User: How can a nanobody grip a surface where small hydrophobic patches lie among polar side chains, across a helix and the edge of a strand? The target is a copper chaperone from Cytophagales.

Target sequence: MSQIEIFKTNVNNNSAAQKAVLHLSQDLPDYEFNFDLDDCDNVLRVMGSSINIERISRSMNQLGYECEVIS

Starting nanobody: QVQLQESGGGLVQAGGSLRLSCAASGNISGNSVQGWYRQAPGKEREFVAGIMSNGDIFYADSVKGRFTISRDNAKNTVYLQMNSLKPEDTAVYYCAVLLFSPSRSVQATRYWGQGTQVTVSS

Reply: It needs to cover those patches while satisfying the polar groups it buries. At the start, its CDR3 loop meets both helix and strand, with support from the other loops and the framework. All structures and outcomes here are computed, with no experiment to confirm them. Numbering is sequential along each chain, and residues are the binder's unless marked as the target's.

User: Phe100 touches target Gln18 and Val21, and Val106 meets target Asn14, Ala17, Gln18 and Phe35. Estimate whether Phe100 to Tyr with Val106 to Ile improves, impairs or maintains binding.

Reply: It likely impairs binding, so the starting design remains the current lead. Tyr100 loses target Val21, while Ile106 shifts toward it, keeping the backbone hydrogen bond to target Phe35. The added bulk may displace the loop.

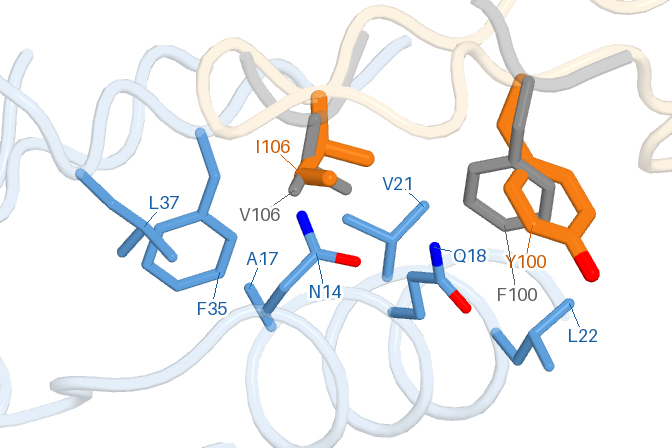
Phe100 to Tyr and Val106 to Ile, with old side chains gray, new ones orange, and target residues including Gln18, Val21 and Phe35 blue. In every panel, a dashed line is a polar contact in that particular model; the text goes by what most predictions agree on, which may be fewer bonds.

User: Pro102 has no steady contact, and Ser105 grazes target Phe35. My colleague thinks Pro102 to Val with Ser105 to Thr weakens binding. Is that true?

Reply: No, predicted binding is stronger, and both mutations are kept. Val102 reaches target Gln18, Thr105 rests against target Phe35 and Asp36, and Phe100 gains target Leu22. These beta-branched residues may favor an extended loop.

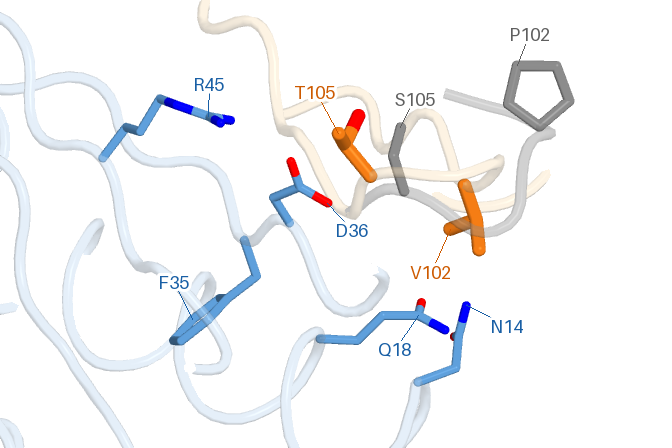
Pro102 to Val and Ser105 to Thr near target Gln18, Phe35 and Asp36.

User: Phe100 now covers target Gln18, Val21 and Leu22, and Gln107 meets target Asn34. After Phe100 to Tyr and Gln107 to Tyr, how well does it bind?

Reply: Far less well in the prediction, so neither is kept. Tyr107 retains target Asn34, but Tyr100 again loses target Val21. Its hydroxyl may suit that nonpolar spot poorly, though neither trial isolates it.

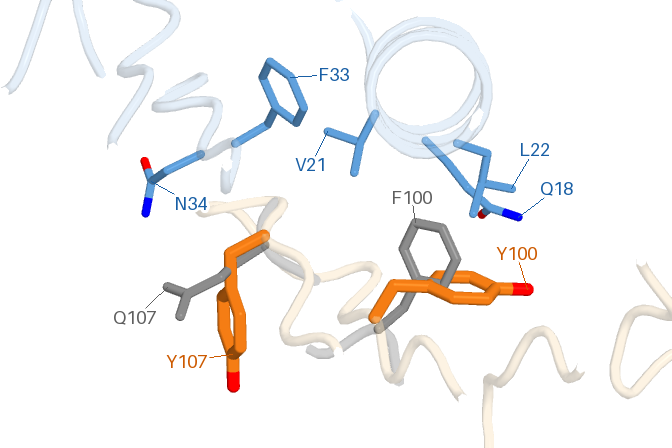
Phe100 to Tyr and Gln107 to Tyr near target Val21 and Asn34.

User: Arg104 forms a salt bridge with target Asp38, and Gln107 still meets target Asn34. With Arg104 to Gly and Gln107 to Ser, would binding strengthen?

Reply: Yes, it is predicted to, and this becomes the current lead. The bridge disappears, while Ser107 keeps target Asn34. The contacts do not explain the gain, though glycine may ease the loop's turn.

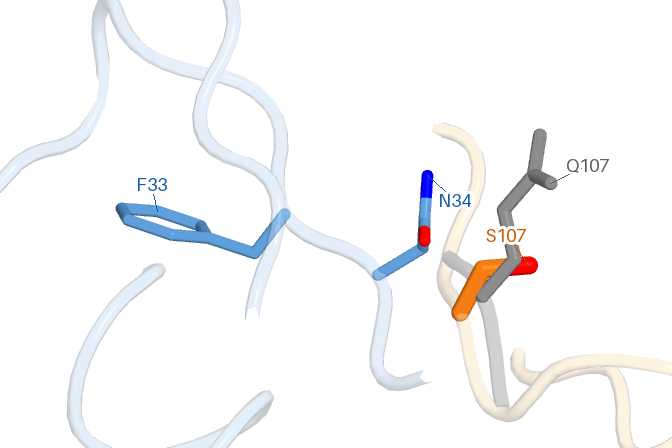
Gln107 to Ser beside target Phe33 and Asn34.

User: Leu99 has no steady partner, while Arg110 hydrogen-bonds to the backbone of target Ser25 and Pro29. Estimate the effect of Leu99 to Ile with Arg110 to Gln.

Reply: Predicted binding improves, and both carry forward. Neither new residue holds the target, and Arg45 loses its salt bridge to target Asp30, but Leu98 gains target Leu22. The loop may settle better against the helix.

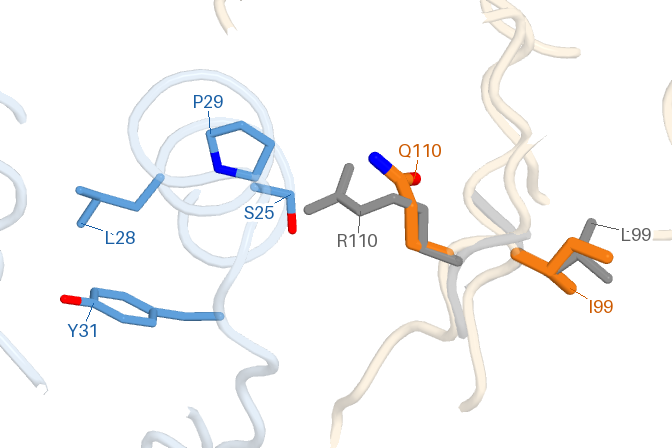
Leu99 to Ile and Arg110 to Gln, with target Ser25 and Pro29.

User: Gln34 makes no lasting contact, and Met52 touches target Leu22. How is binding after Gln34 to Met and Met52 to Phe?

Reply: It is computed to be much weaker, so both are dropped. Phe52 still touches target Leu22, but Val102 loses target Gln18. A rigid ring or a change within the nanobody could be shifting CDR3.

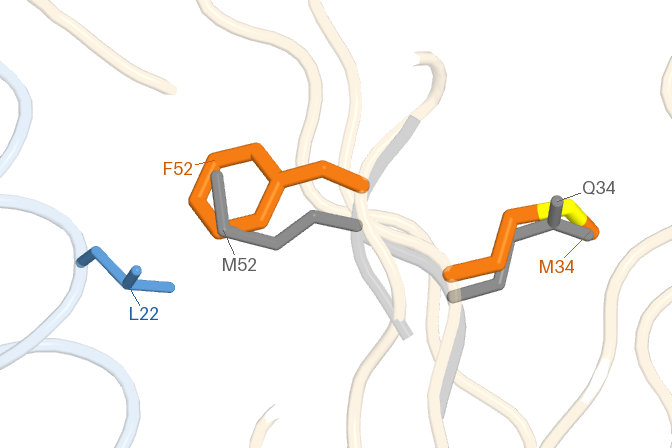
Gln34 to Met and Met52 to Phe, with target Leu22.

User: Val102 touches target Gln18, and Thr105 lies along target Asn34, Phe35 and Asp36. Would Val102 to Ile with Thr105 to Arg strengthen binding?

Reply: No, modelled binding stays about the same, and the current lead stands. Ile102 only skims target Gln18. Arg105 keeps the strand contacts and reaches target Arg45, where like charges may cancel any benefit.

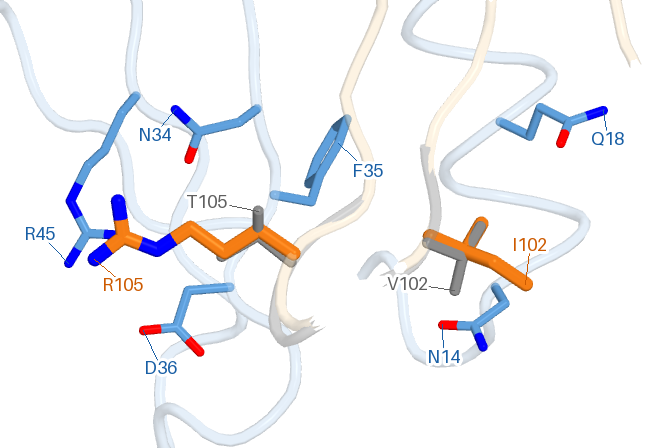
Val102 to Ile and Thr105 to Arg near target Gln18, Asp36 and Arg45.

User: Phe58 touches target Leu22, as does Phe100, which also covers target Gln18 and Val21. What is your estimate for Phe58 to Tyr with Phe100 to Leu?

Reply: The pair is predicted to impair binding and is set aside. Both positions lose target Leu22. Tyr58 merely brushes target Gln26, and Leu100 hardly reaches target Gln18 and Val21, suggesting a looser fit on the helix.

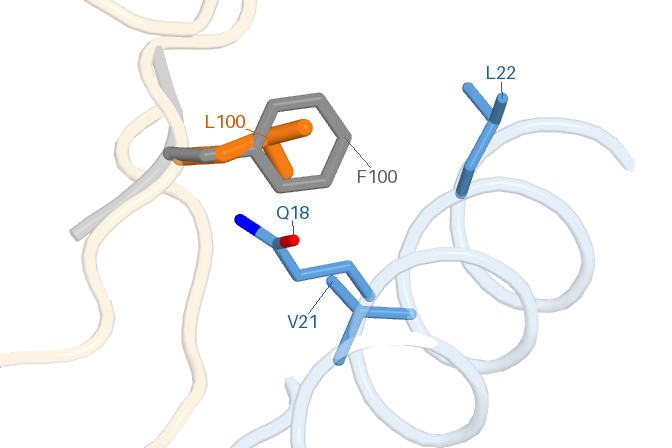
Phe100 to Leu beside target Gln18, Val21 and Leu22.

User: Val33 grazes target Leu22, and Val106 sits against target Asn14, Ala17 and Gln18. My colleague expects weaker binding from Val33 to Pro with Val106 to Ile. Do you agree?

Reply: Yes, the prediction agrees, so neither stays. Pro33 settles against target Leu22 and Ile106 adds target Leu37, but Asn31 and Tyr37 lose their hydrogen bonds to target Gln18 and Ser25. Closer local packing may disturb the wider fit.

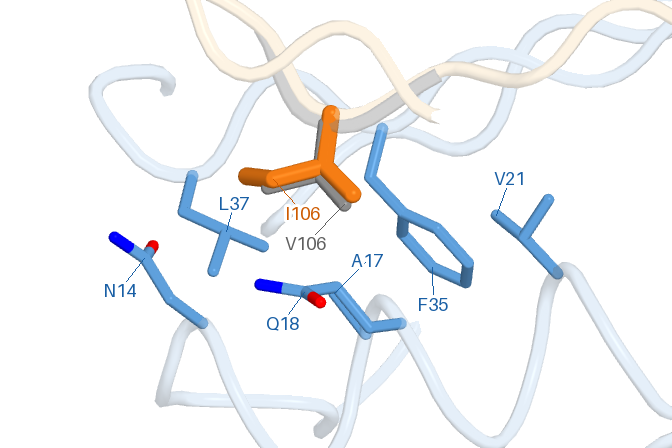
Val106 to Ile among target Asn14, Ala17, Gln18 and Leu37.

User: Leu98 contacts target Leu22 and Ser25, and Ser107 contacts target Asn34. After Leu98 to Thr and Ser107 to Arg, how well does it bind?

Reply: Predicted binding is far weaker, and the current lead stays. Arg107 keeps target Asn34, but Thr98 loses its hold and Val102 leaves target Gln18. Lost hydrophobic cover on the helix is a plausible cause.

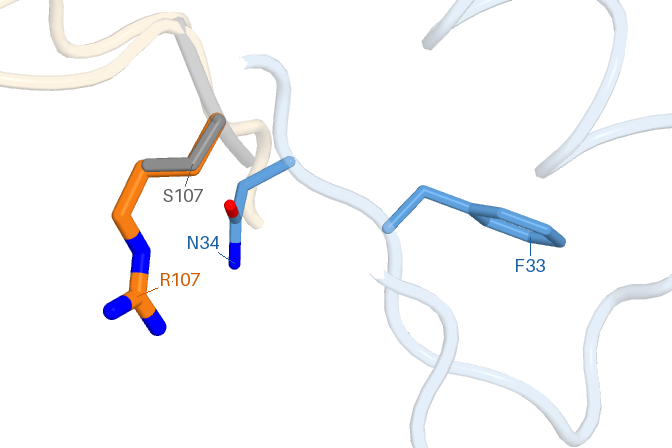
Ser107 to Arg beside target Phe33 and Asn34.

User: Val106 pairs its backbone with target Phe35, and Ala108 skims target Val21 and Phe33. Would Val106 to Pro with Ala108 to Asn bind more strongly?

Reply: No, it is expected to bind far more weakly and is discarded. Its placement is too uncertain to assign contacts. Proline lacks a backbone NH, which could disrupt the strand pairing.

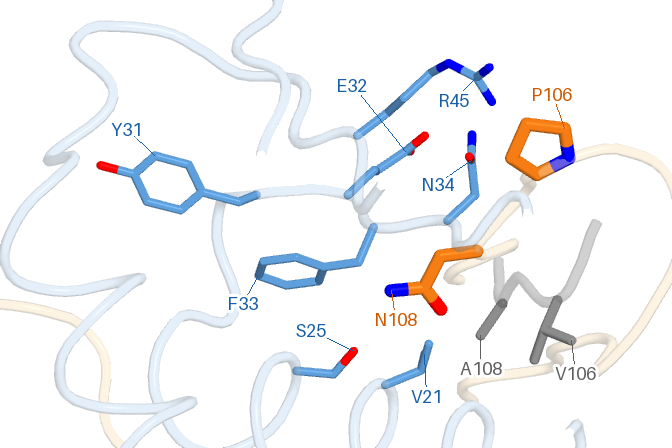
Val106 to Pro and Ala108 to Asn, laid onto the current lead's pose near target Val21, Phe33 and Asn34.

User: Phe100 covers target Gln18, Val21 and Leu22, and Thr105 follows target Asn34 through Asp36. Is my colleague right that Phe100 to His with Thr105 to Ile weakens binding?

Reply: Yes, greatly in the prediction, so neither is kept. No reliable binding arrangement emerges. Histidine may be too polar for the helix patch, but Ile105 could also be responsible.

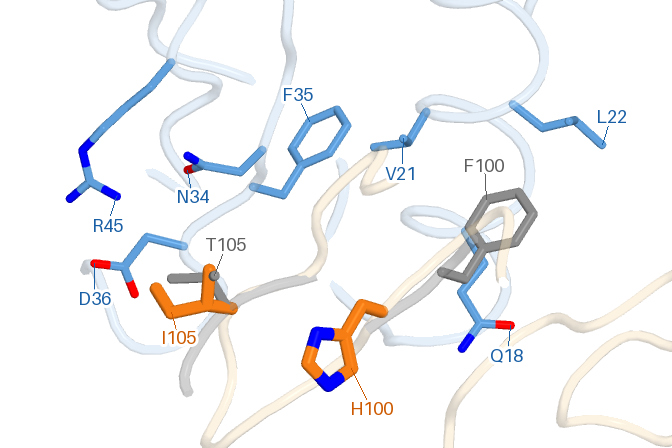
Phe100 to His and Thr105 to Ile, with target Val21, Leu22 and Phe35.

User: Phe58 touches target Leu22, and Gly104 brushes target Asp36 and Asp38. Estimate what Phe58 to Tyr with Gly104 to Ser does.

Reply: It is expected to maintain binding, leaving the current lead unchanged. Both positions keep their contacts. Tyr58 seems tolerable, which points toward Leu100 as the cause of their earlier joint loss.

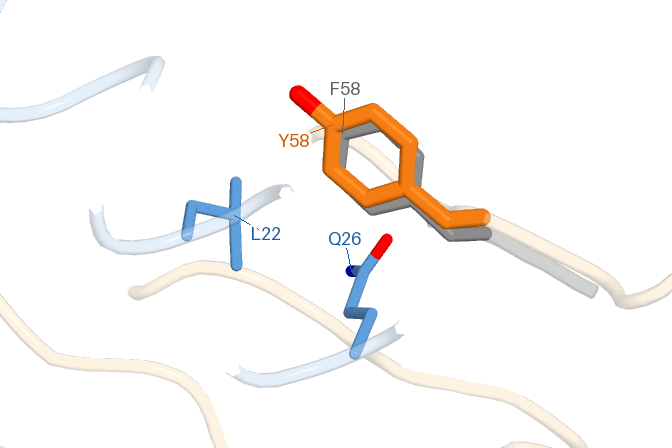
Phe58 to Tyr beside target Leu22 and Gln26.

User: Phe58 and Phe100 share target Leu22, while Ser101 and Ser103 lack steady contacts. My colleague expects poorer binding from Phe58 to Leu, Phe100 to Ile, Ser101 to Arg and Ser103 to Gly together. What is your opinion?

Reply: Predicted binding is stronger instead, and all four enter the current lead. Ile100 holds target Gln18 and Val21, Leu58 grazes target Gln26, and Arg101 and Gly103 find no steady partner. Ala108 now meets target Val21 and pairs its backbone with target Phe33, while Arg45 regains target Asp30. Longer strand pairing may explain the gain, but no single mutation can take credit.

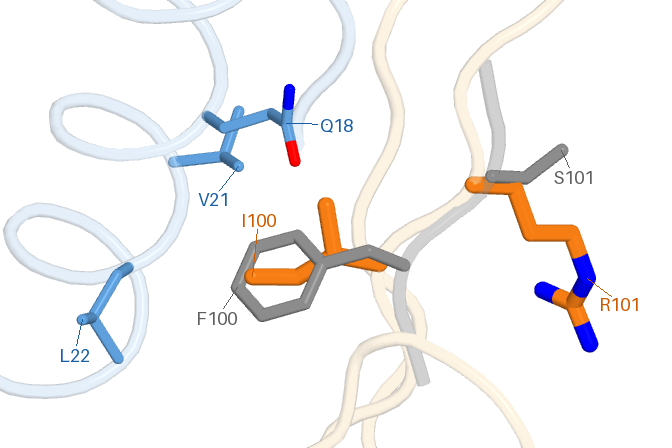
Phe100 to Ile and Ser101 to Arg, with target Gln18, Val21 and Leu22.

User: Asn54 has no regular contact, and Thr109 skims target Glu32. How is binding after Asn54 to Ser and Thr109 to Lys?

Reply: About the same by prediction, so neither is adopted. Lys109 lies against target Glu32 without forming a salt bridge, and perhaps remains too exposed to water to matter.

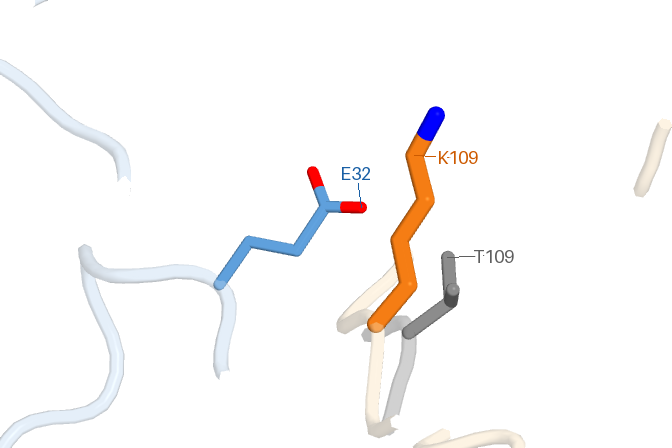
Thr109 to Lys beside target Glu32.

User: Val106 and Ala108 touch the target helix and pair with target Phe35 and Phe33. Would Val106 to Ala with Ala108 to Arg strengthen binding?

Reply: No, computed binding falls sharply, and both are rejected. The complex cannot be modelled reliably. Alanine may leave a gap, while arginine may crowd the space beside target Val21.

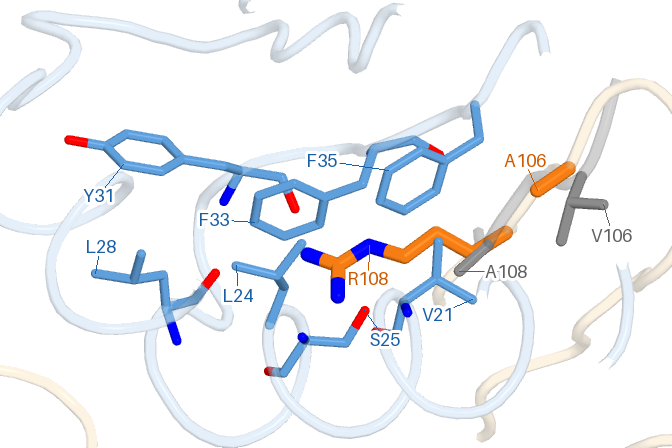
Val106 to Ala and Ala108 to Arg, laid onto the current lead's pose near target Val21, Phe33 and Phe35.

User: Asn31 hydrogen-bonds to target Gln18, and Gly104 brushes target Asp36 and Asp38. Does Asn31 to Ile with Gly104 to Pro improve, impair or maintain binding?

Reply: It maintains predicted binding, and the current lead stands. Ile31 loses the hydrogen bond, Pro104 keeps the light contacts, and Ile100 gains target Leu22. Glycine's flexibility therefore seems unnecessary at position 104.

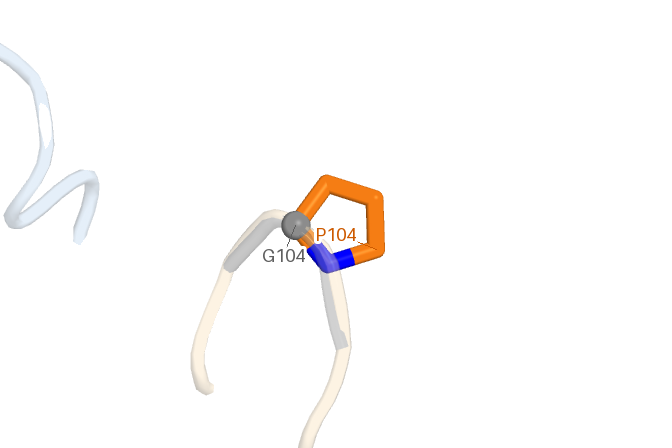
Gly104 to Pro, with no target residue close enough to draw.

User: Val106 sits against target Asn14, Ala17 and Gln18, and Ser107 against target Asn34. Does Val106 to Tyr with Ser107 to His bind more poorly, as my colleague suspects?

Reply: Yes, modelled binding is weaker, so both are dropped. Tyr106 keeps those contacts and His107 hydrogen-bonds to target Glu32 and Asn34, but Met52 and Leu98 lose target Leu22. The larger residues may lever the binder off the helix.

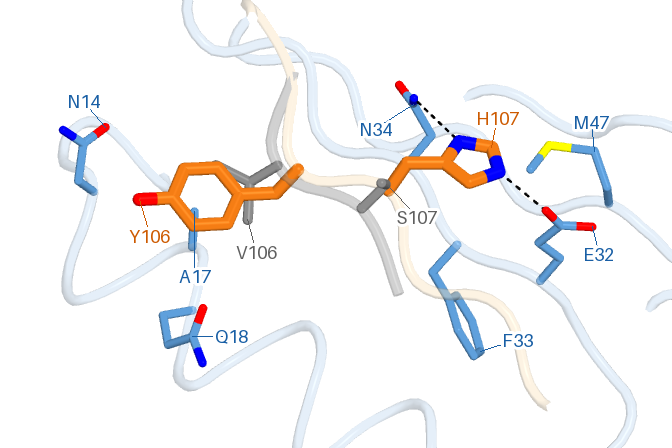
Val106 to Tyr and Ser107 to His near target Ala17, Glu32 and Asn34.

User: Ser29 has no steady contact, and Asn31 bonds to target Gln18. After Ser29 to Pro and Asn31 to Ile, how well does it bind?

Reply: About as well as before in the prediction, and neither carries forward. Ile31 only grazes target Gln18, again suggesting that this hydrogen bond is dispensable.

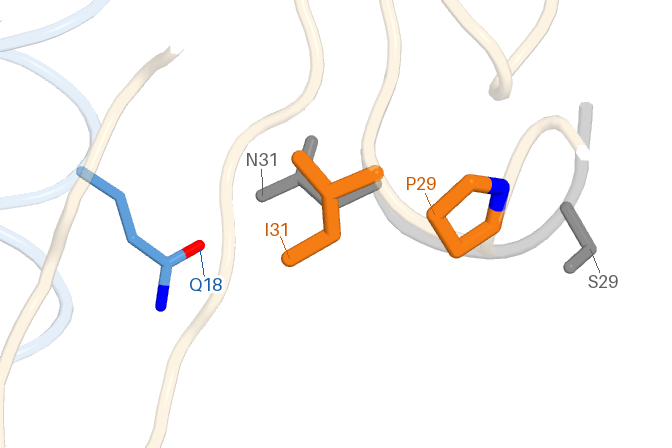
Ser29 to Pro and Asn31 to Ile, with target Gln18.

User: Which design comes out best overall?

Reply: The current lead, last changed at positions 58, 100, 101 and 103. It is predicted to bind far better than the start, with a confidently modelled interface.

Final sequence: QVQLQESGGGLVQAGGSLRLSCAASGNISGNSVQGWYRQAPGKEREFVAGIMSNGDILYADSVKGRFTISRDNAKNTVYLQMNSLKPEDTAVYYCAVLIIRVGGTVSATQYWGQGTQVTVSS

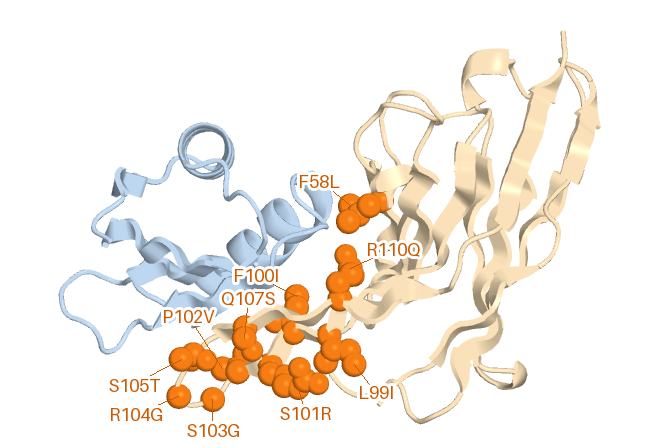
The final complex, with the target pale blue, the binder pale orange and side chains that differ from the start as orange spheres.

User: What does this target want from a binder?

Reply: The predictions favor a compact CDR3 that pairs with the target strand while covering the helix. Val106 and Ala108 bond to the backbone of target Phe35 and Phe33 and fit small nonpolar side chains against the helix, with small polar Thr105 and Ser107 along the strand. Hydrophobic Met52, Leu98, Ile100 and Val102 cover the patch around target Gln18, Val21 and Leu22. In the framework, aromatic Tyr37, Phe47 and Trp112 cover target Gln26 and Pro29, while Glu44 and Arg45 form salt bridges with target Arg55 and Asp30.

Because mutations come in groups, individual preferences are inferences. The predictions discourage replacing Val106, enlarging Ala108 or Ser107, placing Tyr, His or Leu at position 100, making Leu98 polar, or combining Met34 with Phe52. They also disfavor extra polar contacts gained at the cost of hydrophobic cover on the helix.